Mutants of a nanobody modelled against a putative oxidoreductase

Target, a putative oxidoreductase: MSSSLEGHVALVTGAGSGIGRATARALAEAGASVAVAGRRVGRLEELRDELEAEGRKILVLELDVTDEQAVAAAVRSTTEQLGRLDILVNNAGLMLLGPVENADTTDWTRMMDTNVMGLMYMTHAVLPELIRNQGTVVQISSVAARVVGRGSAVYNAAKFAVNGFSEGLRQEVTERGVRVVVIEPGTVETELREHITHAPSKAAITERVAKIRQLQSEDIAAAVLYAVTAPPHATVNEILIRPTDQA

Starting nanobody: QVQLVESGGGLVQAGGSLRLSCAASGRGAGFAVMGWFRQAPGKEREFVAAILTLDGITYYADSVKGRFTISRDNAKNTVYLQMNSLKPEDTAVYYCAAGDEDTLSPDPIFFQYWGQGTQVTVSS

Predicted complex (target, then binder):
Amino acid sequence: MSSSLEGHVALVTGAGSGIGRATARALAEAGASVAVAGRRVGRLEELRDELEAEGRKILVLELDVTDEQAVAAAVRSTTEQLGRLDILVNNAGLMLLGPVENADTTDWTRMMDTNVMGLMYMTHAVLPELIRNQGTVVQISSVAARVVGRGSAVYNAAKFAVNGFSEGLRQEVTERGVRVVVIEPGTVETELREHITHAPSKAAITERVAKIRQLQSEDIAAAVLYAVTAPPHATVNEILIRPTDQA
Amino acid sequence: QVQLVESGGGLVQAGGSLRLSCAASGRGAGFAVMGWFRQAPGKEREFVAAILTLDGITYYADSVKGRFTISRDNAKNTVYLQMNSLKPEDTAVYYCAAGDEDTLSPDPIFFQYWGQGTQVTVSS
Repeated sequence: MSSSLEGHVALVTGAGSGIGRATARALAEAGASVAVAGRRVGRLEELRDELEAEGRKILVLELDVTDEQAVAAAVRSTTEQLGRLDILVNNAGLMLLGPVENADTTDWTRMMDTNVMGLMYMTHAVLPELIRNQGTVVQISSVAARVVGRGSAVYNAAKFAVNGFSEGLRQEVTERGVRVVVIEPGTVETELREHITHAPSKAAITERVAKIRQLQSEDIAAAVLYAVTAPPHATVNEILIRPTDQA
Repeated sequence: QVQLVESGGGLVQAGGSLRLSCAASGRGAGFAVMGWFRQAPGKEREFVAAILTLDGITYYADSVKGRFTISRDNAKNTVYLQMNSLKPEDTAVYYCAAGDEDTLSPDPIFFQYWGQGTQVTVSS
């Protein structure tokens, strides 16, 4: 486990919290050098400091994935400073929920730009390196790419687009030895619920959580690690993972 | 230790205005989302408004849209709720909430940190 990714380099977007943070940690603890990218540099620096204290190699990149020129620069910085790029984890995302009626449609543009265009920019920028190294791209999608619901129509559309783009890409690059993986989590409990200090709010949240045993960010990180450490002859193309209690 | 401290509550006549503040401490890097919930006696807690701190994107409950404005001061890790045209049904304890994910949703599960609350009372 701790050496399965030794000598490999990963780049994780949205790495400051949640799934992205847990994934960056899991990859680093498996031996990878990891570039952690996101808009909140301070959170990334905290993660770097924690992992460097464990002897891991972490590069912090301030990055907004909607800026295509910044994306290209971040990928170049990764290869220049870490020597190669073998794994991309596209986790950066923006979830803006609400009914369609009377919505501010500029919110839709922001969500599509981050969740779809940014993911495509990142994938495009790393592809030459992944082809060279027979690497892996991991798209953090969602069960929202499979089922739709009230209040999430545009978020659903974005995640469907991610899945569609990913299958098209997979067909183009499989013969080049590049693996394309789509992870589709259901509802994920954040690690930070334990920091709730307000007693009435904690009680309400605890009651809701007691009805459904939630996925943790570490569960998703473990799925990513499983996919990227699969033997070279096998590709895990898709993992759909829900809380056991969620229909 | 993260702490959210609300201020600015009080008693106000219907039609009046109040401005709530929520100062966050214990986290130098700030939060991805901050917002407000409220709870009237005998009722369930309800979402009021939230803002993504970097993007400035806001979301409001239908009951307050057009009357309330959420804003932020990232340098101070503070959010504000400007409440105008107050009605007796706005009477509640108002809670500040914060979360680490770029998620704008009325569901409280996306807010990991909560304040102690400040009372707002709107007299008719």

The site on the target comprised a basic patch (Arg39, Arg40 and Arg43) near the Ser17 loop, a hydrophobic loop from Leu94 to Leu97 beside Arg110, and a helical surface bearing Val188, Leu192 and Ile196. Nanobody residues are numbered sequentially, without an antibody scheme. All structures and effects on binding came from a predictive model, and none was measured. Each mutant was compared with the template, the best design up to that point.

The first mutant, with leucine in place of Arg27 and proline in place of Leu52, was predicted to bind far more weakly. In the template, Arg27 of CDR1 lay against the like-charged target Arg43, and Leu52 of CDR2 grazed target Leu94 and Leu96. The mutant could not be placed reliably. Relieving charge repulsion should be favorable, so distortion of CDR2 by proline is the more plausible cause.

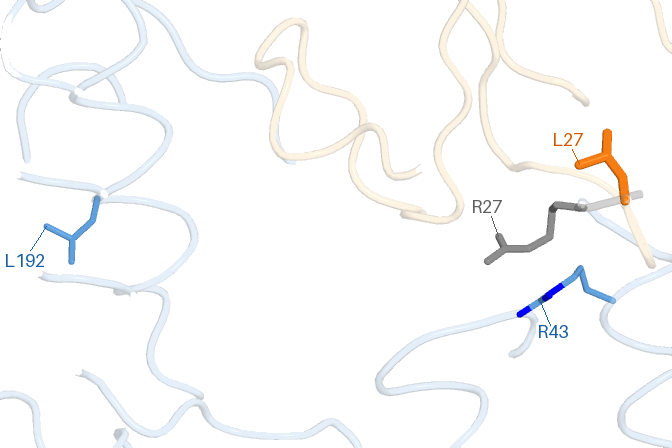
Leucine in place of Arg27 near target Arg43 and Leu192, with the old side chain gray, the new one orange and target residues blue. These views use one predicted model apiece and draw its polar contacts as dashes; the text goes by what most predictions agree on, which may be fewer bonds.

Glycine in place of Asp55, threonine in place of Ser105 and phenylalanine in place of Tyr113 together ranked worse. Gly55 gave up a salt bridge to target Arg39 and Phe113 lost contact with target His195, while Thr105 still rested on target Leu97. The nanobody shifted, gaining some hydrogen bonds but losing CDR1 contacts with target Gly42 and Arg43. Removing an acid from beside the basic patch may have contributed.

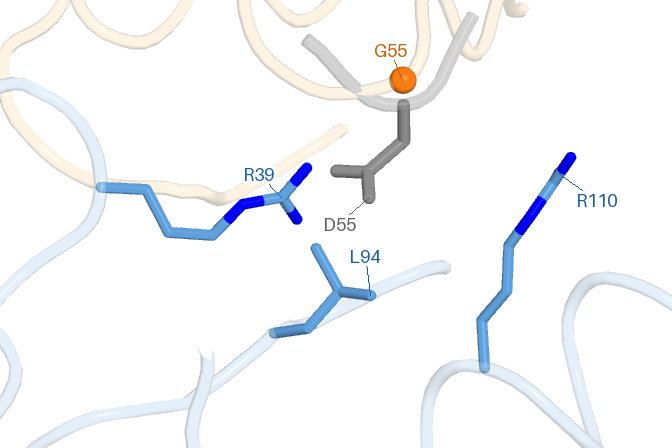
Glycine in place of Asp55, with target Arg39, Leu94 and Arg110.

Phenylalanine in place of Leu54, combined with glycine in place of Asp100, was predicted to impair binding severely. Leu54 had lain against target Arg39 and Arg40, and the backbone of Asp100 in CDR3 had hydrogen-bonded to target Ser17. No dependable complex emerged. Glycine can make the same backbone bond, but it removes a negative charge and may loosen the loop.

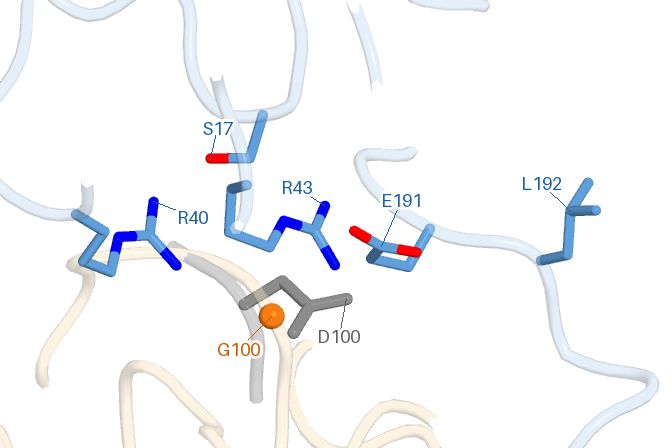
Glycine in place of Asp100, with target Ser17, Arg40 and Arg43.

A mutant carrying isoleucine in place of Leu54 and threonine in place of Ile57 was predicted to bind more weakly. Ile54 stayed against target Arg39 and added a backbone hydrogen bond to it, but left Arg40. Thr57 traded nonpolar contact with target Leu96 and Arg110 for a hydrogen bond to Arg110. The nanobody moved and Asp55 lost its salt bridge, which the new bonds apparently did not offset.

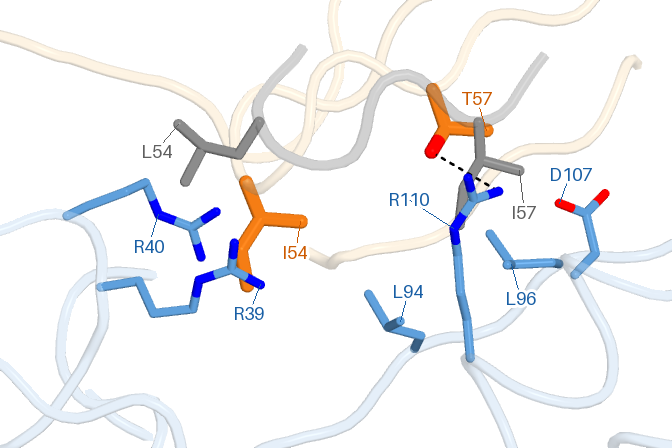
Isoleucine in place of Leu54 and threonine in place of Ile57, with target Arg39, Arg40, Leu96 and Arg110.

Methionine in place of Thr103 with arginine in place of Leu104 ranked far worse. In the template, Thr103 touched target Met95, while Leu104 covered Leu96 and paired its backbone with those of Met95 and Leu97. The mutant's position was uncertain. Arginine probably suited this hydrophobic loop poorly, since its charge is costly to bury.

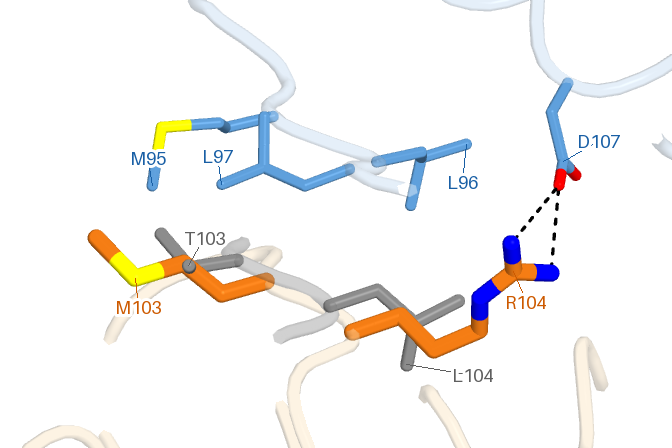
Methionine in place of Thr103 and arginine in place of Leu104, with target Met95, Leu96 and Leu97.

Asparagine in place of Asp102 and tyrosine in place of Asp107 were jointly predicted to be very harmful. Asp102 had formed salt bridges to target Arg39 and Arg40, touched Leu94 and bonded backbone to backbone with Met95. The nanobody's Asp107 had paired with target Arg208. Both charges were removed and no reliable arrangement was found, so the two effects could not be separated.

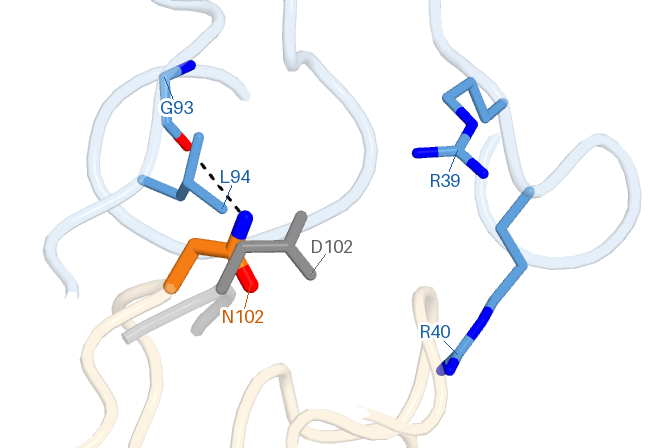
Asparagine in place of Asp102, with target Arg39, Arg40 and Leu94.

With asparagine in place of Thr53, glutamate in place of Asp102 and serine in place of Thr103, predicted binding was much weaker. Thr53 had hydrogen-bonded to target Arg40, and Thr103 had touched Met95. The model could not settle on a complex, although glutamate preserved the charge at 102. A negative charge there was thus not sufficient in this combination.

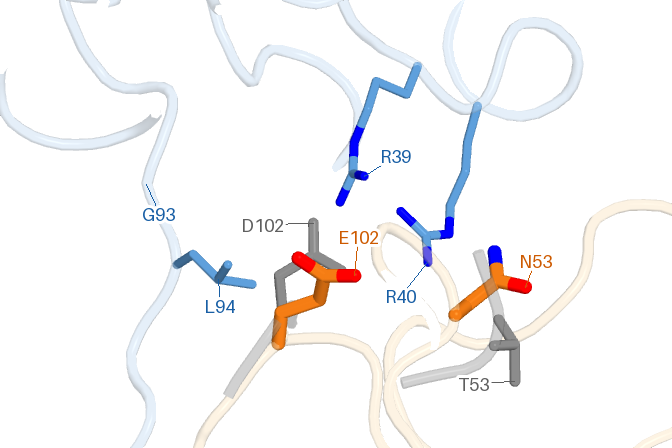
Glutamate in place of Asp102 and asparagine in place of Thr53, overlaid on the template's binding position, with target Arg39, Arg40 and Leu94.

Serine in place of Leu52 together with leucine in place of Ile109 also ranked far worse. Leu52 had only brushed the target's hydrophobic loop, and Ile109 had made no persistent contact. The contacts therefore do not explain why the mutant could not be placed. Both mutants that replaced Leu52 fared badly, so it may support the nanobody's own loops.

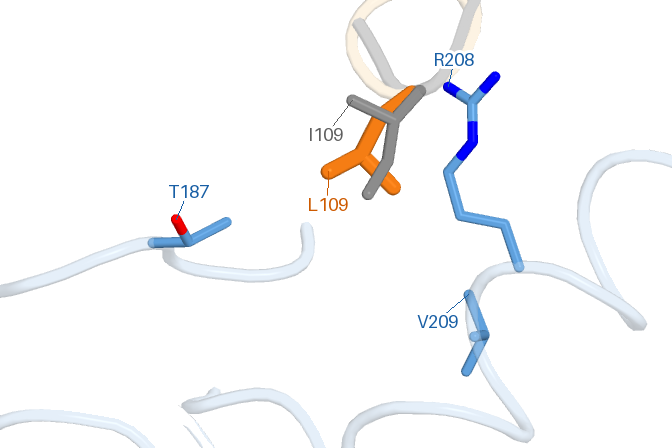
Leucine in place of Ile109, overlaid on the template's binding position, with target Thr187, Arg208 and Val209.

Tyrosine in place of Asp107 with glutamate in place of Pro108 was predicted to improve binding, and this mutant became the template. Both old residues had contacted target Arg208. Tyr107 instead lay on target Leu192, and Glu108 had no lasting partner. The nanobody shifted, bringing its Phe110 onto target Val188, so hydrophobic contact appeared to compensate for the lost salt bridge. This made Asn102 the likelier liability in the earlier Tyr107 mutant.

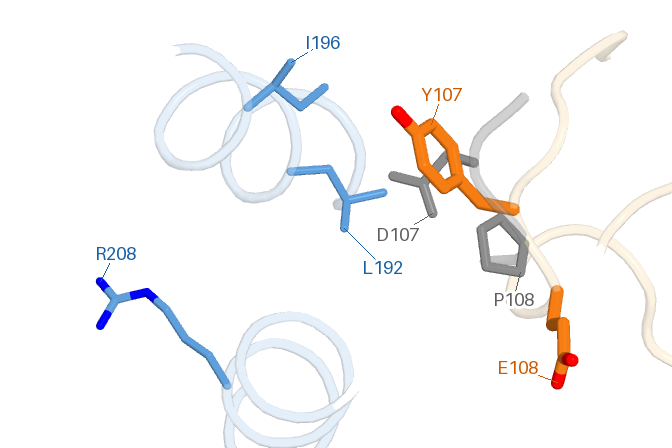
Tyrosine in place of Asp107 and glutamate in place of Pro108, with target Leu192, Ile196 and Arg208.

Glutamine in place of Asp102 and arginine in place of Phe110 were predicted to weaken binding greatly. Asp102 had retained its salt bridge to target Arg39, and Phe110 had bridged target Met95 and Val188. No trustworthy complex was obtained. Exchanging an aromatic ring for a charge between nonpolar residues is a plausible cause, although glutamine may have shared in it.

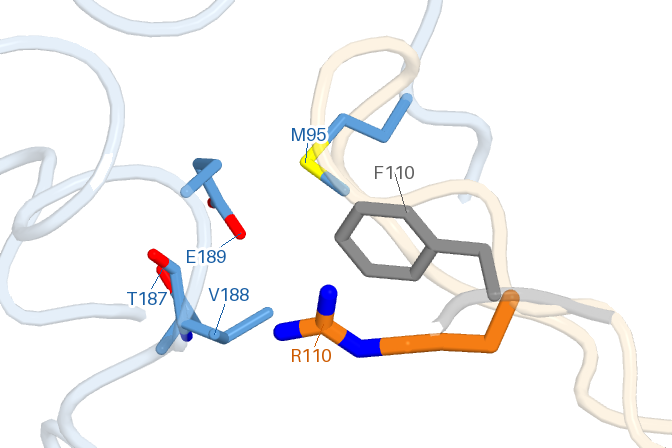
Arginine in place of Phe110, overlaid on the template's binding position, with target Met95, Val188 and Glu189.

The mutant with glutamate in place of Gly30 and isoleucine in place of Thr103 was predicted to bind more tightly and was adopted as the template. Gly30 had scarcely reached the basic patch. Glu30 lay along target Arg40 and Arg43, bonded through its backbone to Arg40, and hydrogen-bonded to the backbone of Gly42 and Arg43. The exposed amides at the start of a helix typically welcome a carboxylate. Ile103 kept the contact with target Met95, offering it a more hydrophobic surface.

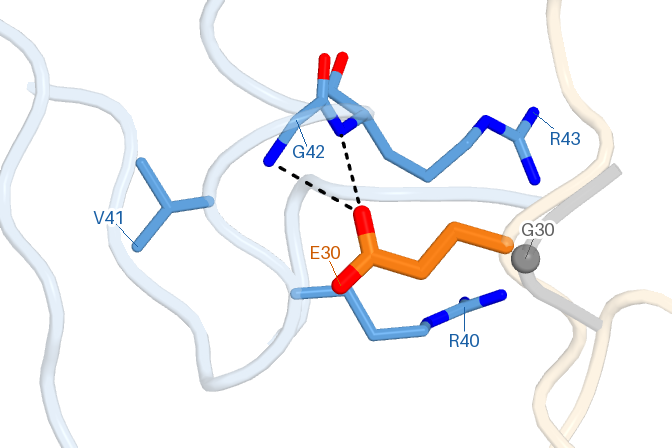
Glutamate in place of Gly30, with target Arg40, Val41, Gly42 and Arg43.

Glutamine in place of Asp55 plus methionine in place of Ile103 ranked worse. Asp55 had by now been salt-bridged to both target Arg39 and Arg110, whereas Gln55 only skimmed Arg39 and Leu94. Met103 remained on target Met95, but the hydrogen bonds of Glu30 rearranged. As with Gly55, the result suggested that this position benefits from a negative charge.

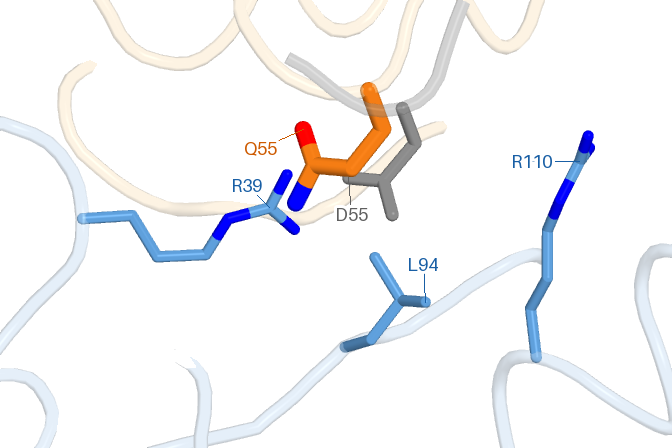
Glutamine in place of Asp55, with target Arg39, Leu94 and Arg110.

Phenylalanine in place of both Leu54 and Leu104 was predicted to be harmful. Phe54 preserved the contacts with target Arg39 and Arg40. Phe104 kept the backbone pairing with target Met95 but lost that with Leu97, along with the contact on Leu96. The ring was probably too bulky for this spot, and a new salt bridge from Glu108 to target Lys202 did not make up the difference.

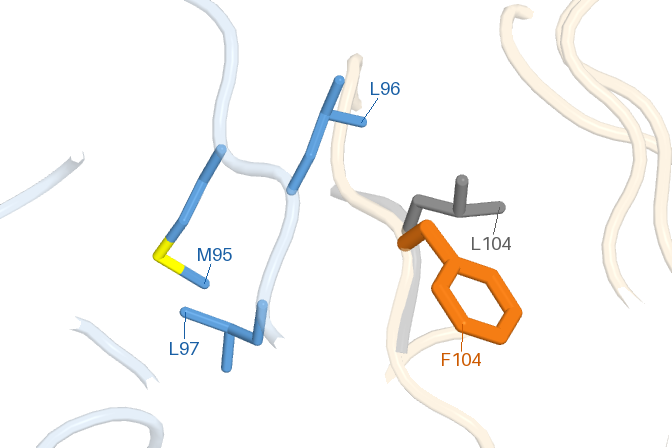
Phenylalanine in place of Leu104, with target Met95, Leu96 and Leu97.

Aspartate in place of Glu30, histidine in place of Asp100 and arginine in place of Asp102 ranked far worse as a set. The shorter Asp30 kept only the backbone bond to target Arg40. His100 lost a salt bridge to target Arg43 and a backbone bond to Arg40, and Arg102 put a positive charge beside target Arg39. All these changes plausibly reduced complementarity with the basic patch.

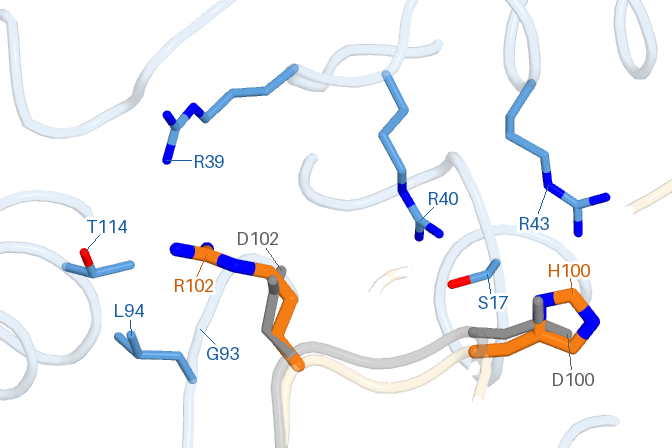
Histidine in place of Asp100 and arginine in place of Asp102, with target Ser17, Arg39, Arg40 and Arg43.

Glycine in place of Ala32, leucine in place of Tyr59 and phenylalanine in place of Asp102 were together predicted to be helpful, giving a new template. Positions 32 and 59 remained marginal to the interface. Phe102 gave up the salt bridge but lay against target Arg39, Arg40 and Leu94, keeping the backbone pairing with Met95. Aromatic rings can stack against arginine, which may explain why this mutant fared better than those with polar replacements at 102, although no mutation was tested alone.

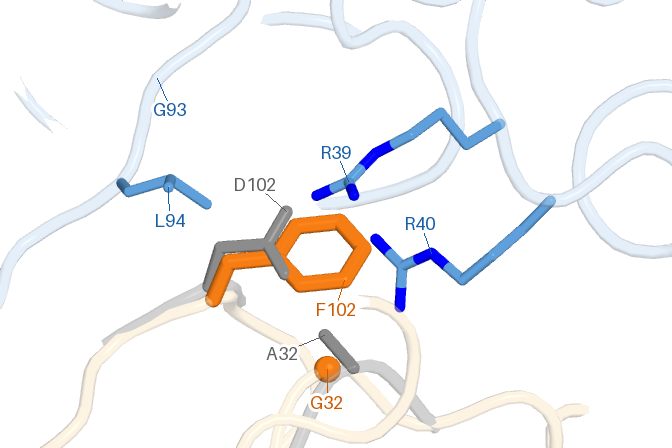
Phenylalanine in place of Asp102 and glycine in place of Ala32, with target Arg39, Arg40 and Leu94.

This mutant was the best overall. It carried Glu30, Gly32, Leu59, Phe102, Ile103, Tyr107 and Glu108, had a confidently modelled interface, and was predicted to bind far more tightly than the starting nanobody.

Final nanobody: QVQLVESGGGLVQAGGSLRLSCAASGRGAEFGVMGWFRQAPGKEREFVAAILTLDGITLYADSVKGRFTISRDNAKNTVYLQMNSLKPEDTAVYYCAAGDEFILSPYEIFFQYWGQGTQVTVSS

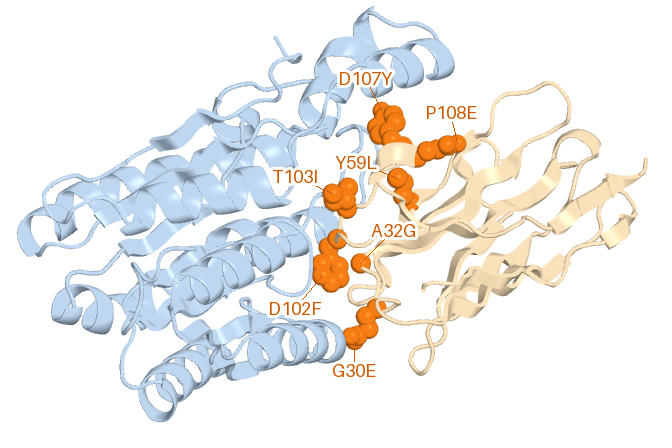
The final complex, with the target pale blue, the nanobody pale orange and side chains that differ from the start as orange spheres.

For this target, the predictions favored acidic nanobody residues around the arginines: glutamate at 30 by the helix beginning near Gly42, aspartate at 55 between Arg39 and Arg110, and aspartate at 100 by Arg43. They favored a CDR3 backbone paired with target Met95 and Leu97, carrying phenylalanine at 102, isoleucine at 103 and leucine at 104. Aromatic residues at 107 and 110 covered the surface around target Val188 and Leu192, and Leu52, Leu54 and Ile57 were best retained. They disfavored neutralizing 55 or 100, polar replacements for Asp102, a ring at 104, and arginine at 102, 104 or 110. Because mutations always came in groups, these preferences for individual positions remain inferences.